# Side-chain substitutions in a minibinder against RuvA

The target is RuvA, a subunit of the Holliday junction branch migration complex, from a Poribacteria bacterium.

Target sequence: MIAHLIGTLSHIDTKEVVVDVNGVGYLVEVAERTINELPPIGEPITFYTYYTQNRDNDIKLYGFTSRDALKMFEMAMTVKGVGPSLAQNIVTRLSPSQFQQAVLKENMATLMRVPRLGKELAQLIILKLKRNIAKVKLEEKTELVGDGSTYQAVINVLVNLGASELDAEQAVEQAQQTLGDAAERDELVKEALRYIRN

Starting binder: SPDLDKILKLFYPHFMRTLDEMRRAGVSVEQAREKYREMMSHFSDVLALYDFSEADRAQIRRFPQELREARRKLLEALRQ

The two are predicted to dock like this:
Amino acid sequence: MIAHLIGTLSHIDTKEVVVDVNGVGYLVEVAERTINELPPIGEPITFYTYYTQNRDNDIKLYGFTSRDALKMFEMAMTVKGVGPSLAQNIVTRLSPSQFQQAVLKENMATLMRVPRLGKELAQLIILKLKRNIAKVKLEEKTELVGDGSTYQAVINVLVNLGASELDAEQAVEQAQQTLGDAAERDELVKEALRYIRN
Amino acid sequence: SPDLDKILKLFYPHFMRTLDEMRRAGVSVEQAREKYREMMSHFSDVLALYDFSEADRAQIRRFPQELREARRKLLEALRQ
Repeated sequence: MIAHLIGTLSHIDTKEVVVDVNGVGYLVEVAERTINELPPIGEPITFYTYYTQNRDNDIKLYGFTSRDALKMFEMAMTVKGVGPSLAQNIVTRLSPSQFQQAVLKENMATLMRVPRLGKELAQLIILKLKRNIAKVKLEEKTELVGDGSTYQAVINVLVNLGASELDAEQAVEQAQQTLGDAAERDELVKEALRYIRN
Repeated sequence: SPDLDKILKLFYPHFMRTLDEMRRAGVSVEQAREKYREMMSHFSDVLALYDFSEADRAQIRRFPQELREARRKLLEALRQ
């Protein structure tokens, strides 16, 4: 059992990294999204790990930069038909909070946004995880809930991406006019980006 | 793709301005690492909203490499 690695990032590839811990190089499989968040080679890194062994006795380590992401990966893996690749897709496309809420609210549409997560598997995930995921207390707080919170949250997404506050406000206003009052947060973001002037 | 182009045209100048601001302010190395993580997390959240083609995904995988030298230079300057 390897629960975490604290060391130096020594190599980065498409889906894998090497963490050097006092001269031992650990090969860690990571989500594509995690690659985008890594520091330069030679810098300190901490991974929370999922240790597994396949039928050929090949050891695999899956690495996450947050405990919440590891926890969601582990919970997803308990569901029959959810292997490591699909579990990686879940934690790539949905934040820990979004995954938790999607399961609790039985939000099939949100779950099915995940690549290769079909209707039957989404139903099984909800069935198997609803009880246990309700008990999970997440360490990171990522968003506020509410109508005013949704509009402001979309503005904040655009500002954090690099838009001026004025341009973000105008783009969100236009997006809301186009999509209507019932538009979901993610669709508002995508539409608002169309209105941002380069 | 047009969506990816738009996102990159917003984010790249924003990233570079933020690095320059941190350099001028003389923030700690730890503050610079945390800010990098924060910015790349926001960037990745937006990218996750789209079903990009394989060509676009290949471009996305290469993008952090384009940022690596600017970040390295910042960290060297802050250790001064």

All structures and outcomes here are computed predictions, with no measured affinities behind them.

## Helix 2 and its neighbours

The first design combines F11V in binder helix 1 with S44H in helix 2, and it ties with the starting binder by the score. V11 still rests against target L161, while H44 keeps serine's contact with target R33 and adds a hydrogen bond to target N36. Elsewhere, binder I7 and Y50 lose hydrophobic contacts, which may offset the gain. The starting binder remains the incumbent, the best design so far and the base for the next substitutions.

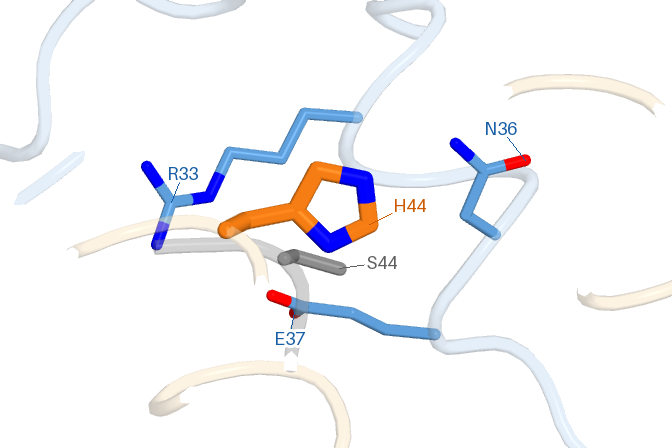
S44H beside target R33, N36 and E37, with the old side chain gray, the new one orange and target residues blue. Throughout, dashed lines are the polar contacts of just the one model drawn; a bond that most other predictions lack is treated as absent in the text.

With S44N and L49R, both in helix 2, the score is again about level, and neither is kept. The amide of N44 hydrogen-bonds to target N36 and E37. Where leucine lay against target D186, V189 and K190, R49 forms salt bridges to target E143 and D186. Even well-matched polar contacts cost desolvation, which could explain the tie.

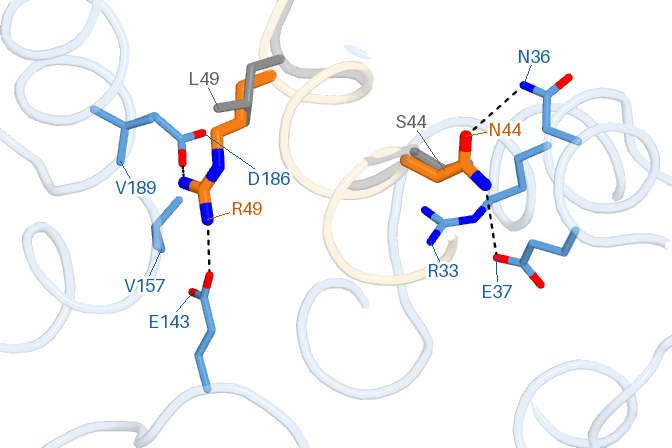
L49R and S44N near target R33, N36, E37, E143, D186 and V189.

L10W in helix 1, paired with M40N in helix 2, is inferior by the score and is discarded. Tryptophan extends leucine's contacts with target A163 and I196 to L161, G162 and N198, but binder I7 and F11 lose hold of target L161, suggesting crowding. Meanwhile, the short N40 only grazes target N36 and E37, which methionine reached comfortably.

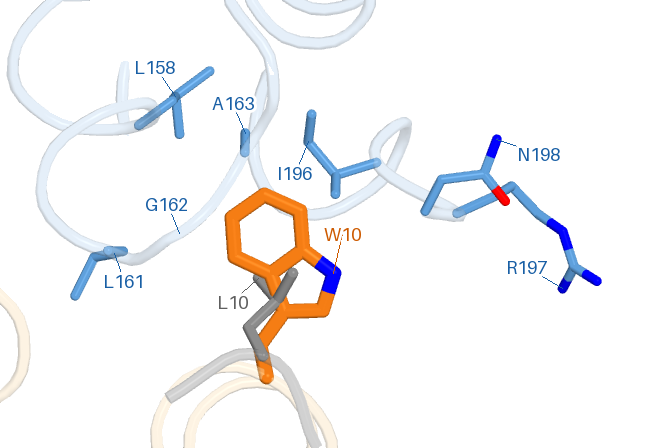
L10W among target L161, G162, A163, I196 and N198.

Next come R17W in helix 1 and D51L in the loop after helix 2. This design is far inferior by the score and is dropped. R17 only brushed target G162, whereas D51 formed a salt bridge with target R93 that leucine cannot make. That loss is a plausible cause, but the variant has no reliably predicted binding position, so its contacts cannot be read.

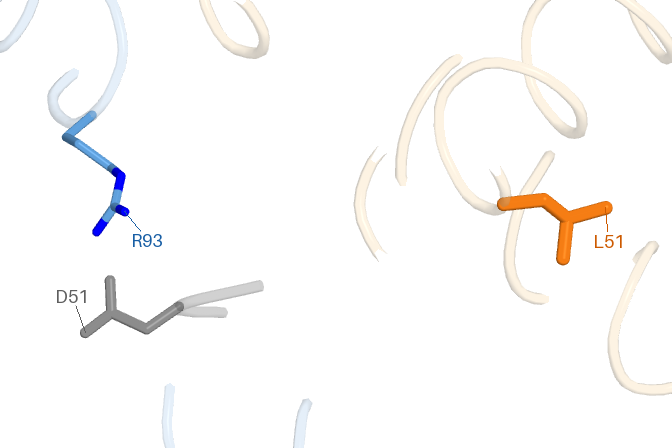
D51L beside target R93, with the variant laid onto the earlier design's pose.

L49D in helix 2 and P64D in helix 3 leave the score essentially unchanged, so the incumbent stays. D49 touches target D186 and hydrogen-bonds through its backbone to target K190, while D64 gives up proline's contact with target N36. With leucine, arginine and aspartate all tolerated, binder position 49 seems undemanding.

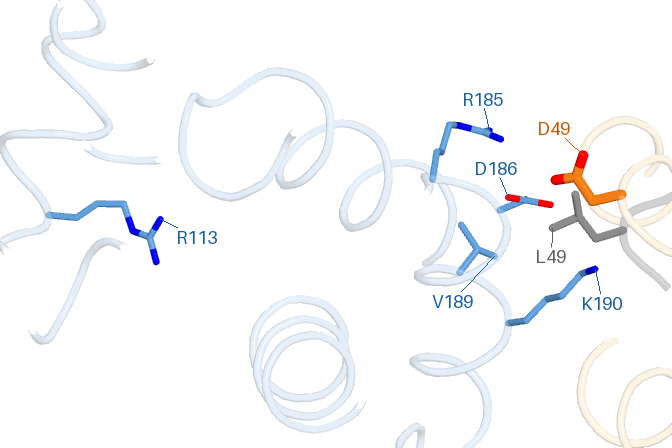
L49D near target D186, V189 and K190.

## Helix 3 and the helix 1 contacts

A design carrying I7P in helix 1 and R68K in helix 3 is on a par with the incumbent and does not replace it. P7 loosens isoleucine's contact with target L161, although binder F43 now meets that leucine. K68 settles against target P40, which arginine only skimmed, and binder R57 gains a salt bridge to target E32. Gains and losses may balance.

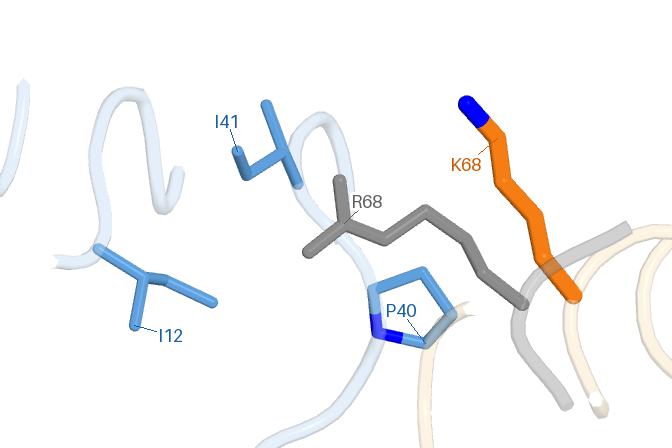
R68K near target I12, P40 and I41.

R57K and R68F, both in helix 3, give a design that is superior by the score and becomes the incumbent. K57 forms a salt bridge with target E32, which the incumbent's arginine hardly reached. F68 lies across target P39, P40 and E43, and proline rings make good partners for an aromatic face. Either substitution could be responsible, and the gain comes despite binder R33 losing its salt bridge to target E43.

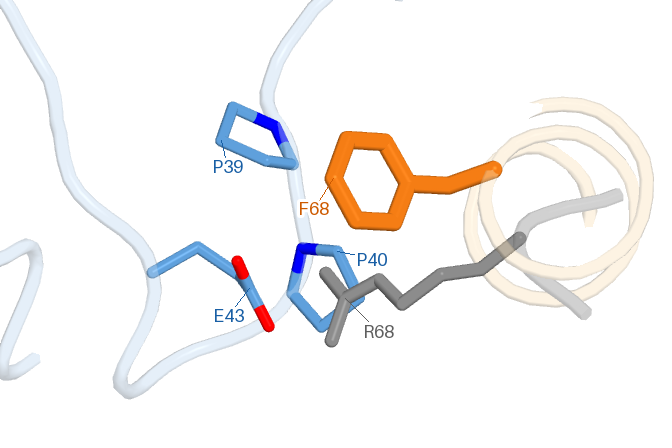
R68F against target P39, P40 and E43, with the old binder laid onto the new pose.

The score rates the helix 1 pair L10M and R17D inferior, and both are set aside. Methionine keeps leucine's contacts with target L161, A163 and I196 but trades G162 for L193, and binder I7 again loses target L161. D17 lacks even arginine's faint touch on target G162. The flexible methionine may fit less well, though the charge reversal could also matter.

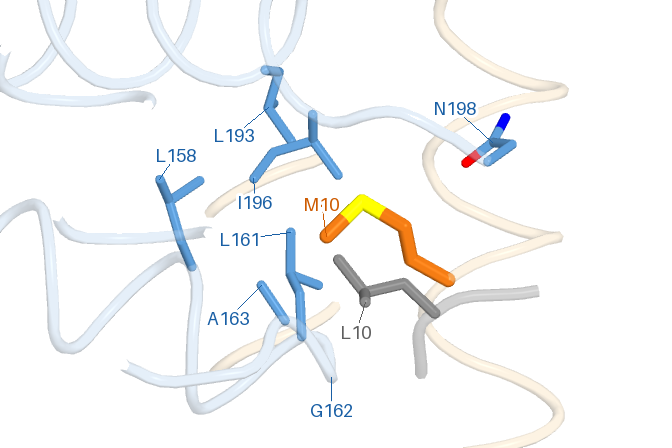
L10M among target L161, G162, A163, L193 and I196.

L10W returns in helix 1, now with M40L in helix 2, and is far inferior by the score. W10 reaches target R197 and N198 but loses L161, as does binder I7. L40, like the incumbent's methionine, makes little contact with target E37. Neither is kept. Every replacement of L10 accompanies the loss of I7's contact, suggesting that leucine best shares this hydrophobic patch.

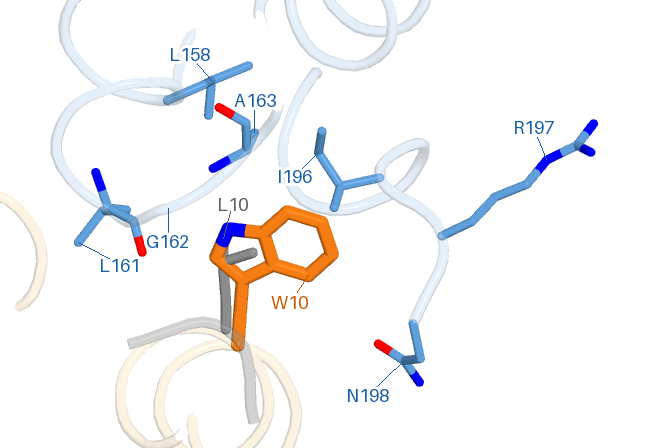
L10W near target L161, G162, A163, I196, R197 and N198.

K6S in helix 1 with L47H in helix 2 also proves inferior, leaving the incumbent in place. K6 donated hydrogen bonds to the backbone of target L193 and I196, which serine appears too short to reach. Binder position 47 stays at the fringe of target N36 with either residue, so the lost lysine is the more visible explanation.

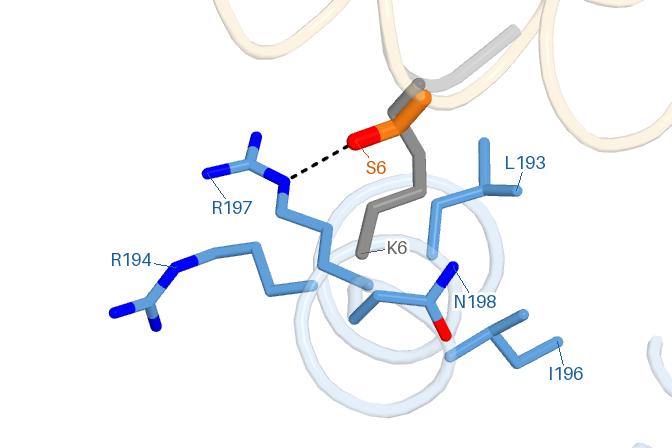
K6S near target L193, R194 and I196.

By the score, I7V in helix 1 plus D51K in the loop is inferior and goes no further. Valine preserves the contact with target L161, though binder K6 loses its bond to target L193. K51 replaces the acidic partner of target R93 with a like charge and makes no lasting contact. Both designs that remove D51 fare poorly, consistent with a useful salt bridge.

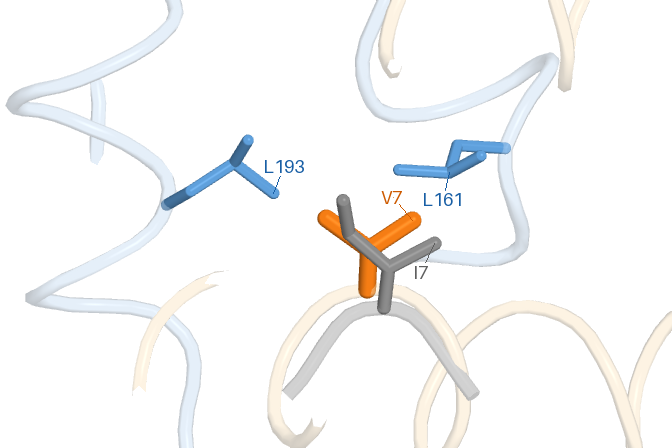
I7V beside target L161 and L193.

## The interface rim and the target's proline pair

D20E in helix 1 and P64A in helix 3 are together superior by the score, and both pass into a new incumbent. The contacts do not explain why: neither acid at binder position 20 engages the target steadily, and A64 touches target N36 less than proline did. Alanine may simply suit the helix better, since it restores a backbone hydrogen-bond donor.

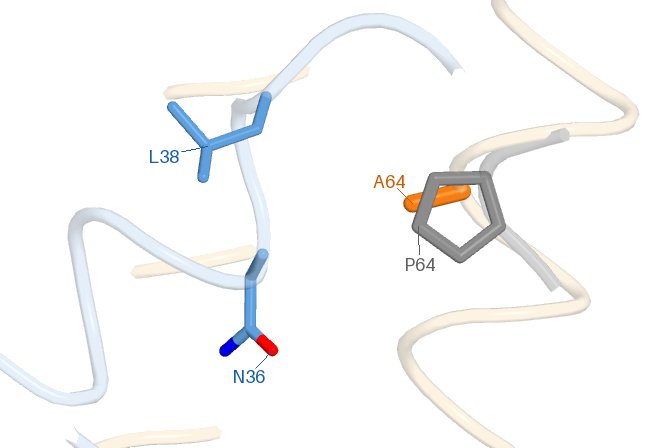
P64A near target N36 and L38.

Within helix 2, F43L and A48L yield an inferior design that is not retained. Binder position 43 remains marginal to target L161. L48 presses against target E32, R33 and T92, where alanine made little contact, while binder L10 loses target A163. Hydrophobic bulk on this polar surface may disturb the fit nearby.

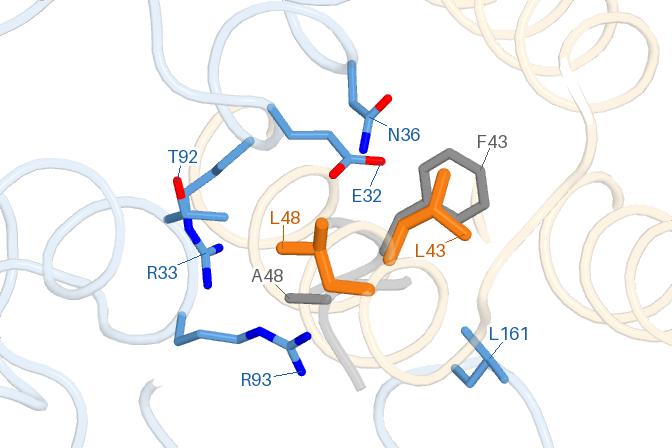
A48L and F43L near target E32, R33, T92, R93 and L161.

F68R reverses an earlier helix 3 substitution, and R71F adds a ring one turn along. The result is superior by the score and takes over as incumbent. F71 meets target P40, where arginine had no steady contact. R68 covers target P39 and P40 as phenylalanine did, reaches I12, and hydrogen-bonds to the target backbone at I35 and L38. Binder R33 also regains its salt bridge to target E43. Since the original R68 made little contact, its value probably depends on its new neighbours.

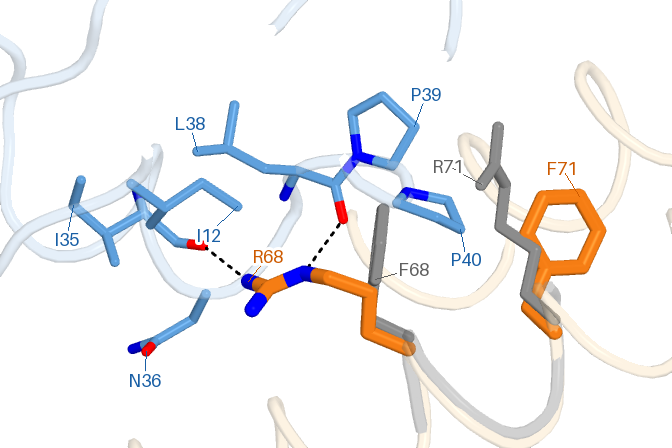
F68R and R71F beside target I12, I35, L38, P39 and P40, with the old binder laid onto the new pose.

The score barely moves with K9L in helix 1 and M40Q in helix 2, and the incumbent holds. L9 is as peripheral to target N198 as lysine was, and Q40, similar in length to methionine, keeps the contact with target E37. Binder K57 loses its salt bridge to target E32 without an evident net penalty.

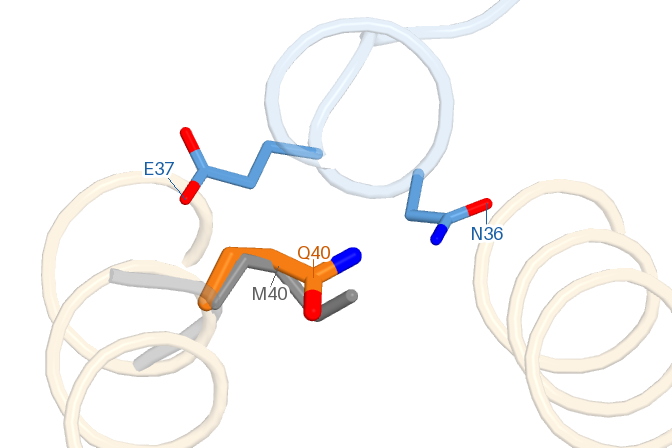
M40Q near target N36 and E37.

F71Y and R79K in helix 3 are likewise neutral by the score and are not adopted. Tyrosine keeps an aromatic ring on target P40, and lysine keeps arginine's salt bridge to target E43, so both preserve the existing chemistry.

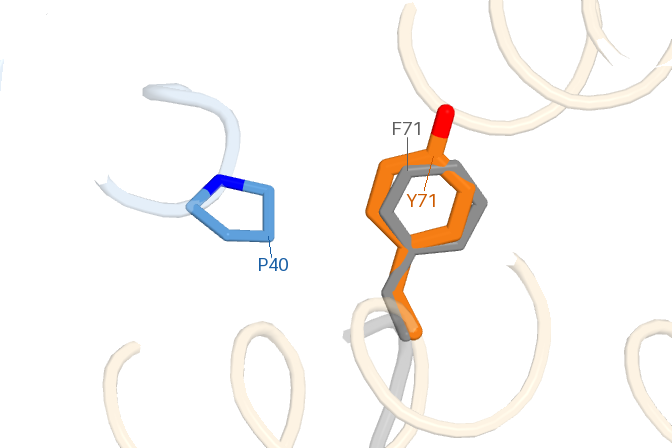
F71Y against target P40.

## The whole interface

The best design carries D20E, R57K, P64A and R71F, with arginine restored at position 68. It is far superior to the starting binder by the score, and its interface is predicted with confidence.

Final binder: SPDLDKILKLFYPHFMRTLEEMRRAGVSVEQAREKYREMMSHFSDVLALYDFSEADKAQIRRFAQELREAFRKLLEALRQ

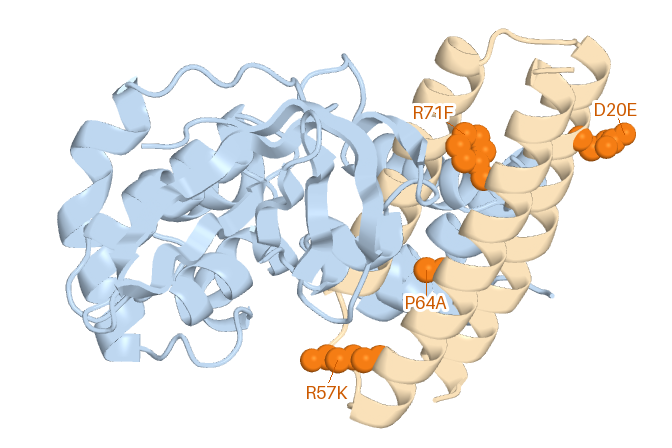
The final complex, with the target pale blue, the binder pale orange and side chains that differ from the start shown as orange spheres.

Because substitutions come in pairs, individual preferences remain inferences. On binder helix 1, the predictions favor leucine at 10 against target L161, A163 and I196, flanked by hydrophobic residues at 7 and 11. Lysine at 6 and histidine at 14 supply hydrogen bonds to the target backbone.

On helix 2 and the following loop, they favor binder D45 and D51 opposite target R33 and R93, binder R33 opposite target E43, and a small residue at 48. Positions 44 and 49 tolerate variety.

On helix 3, they favor positive side chains at 57 and 61 facing target E32 and at 79 facing target E43. They also favor alanine at 64, arginine at 68 reaching the target backbone, and an aromatic ring at 71 on target P40.

The predictions argue against tryptophan or methionine at binder position 10, shortening K6, removing the acid at 51 and enlarging A48. Extra contacts made by one side chain appear to be worth little when they cost other residues theirs.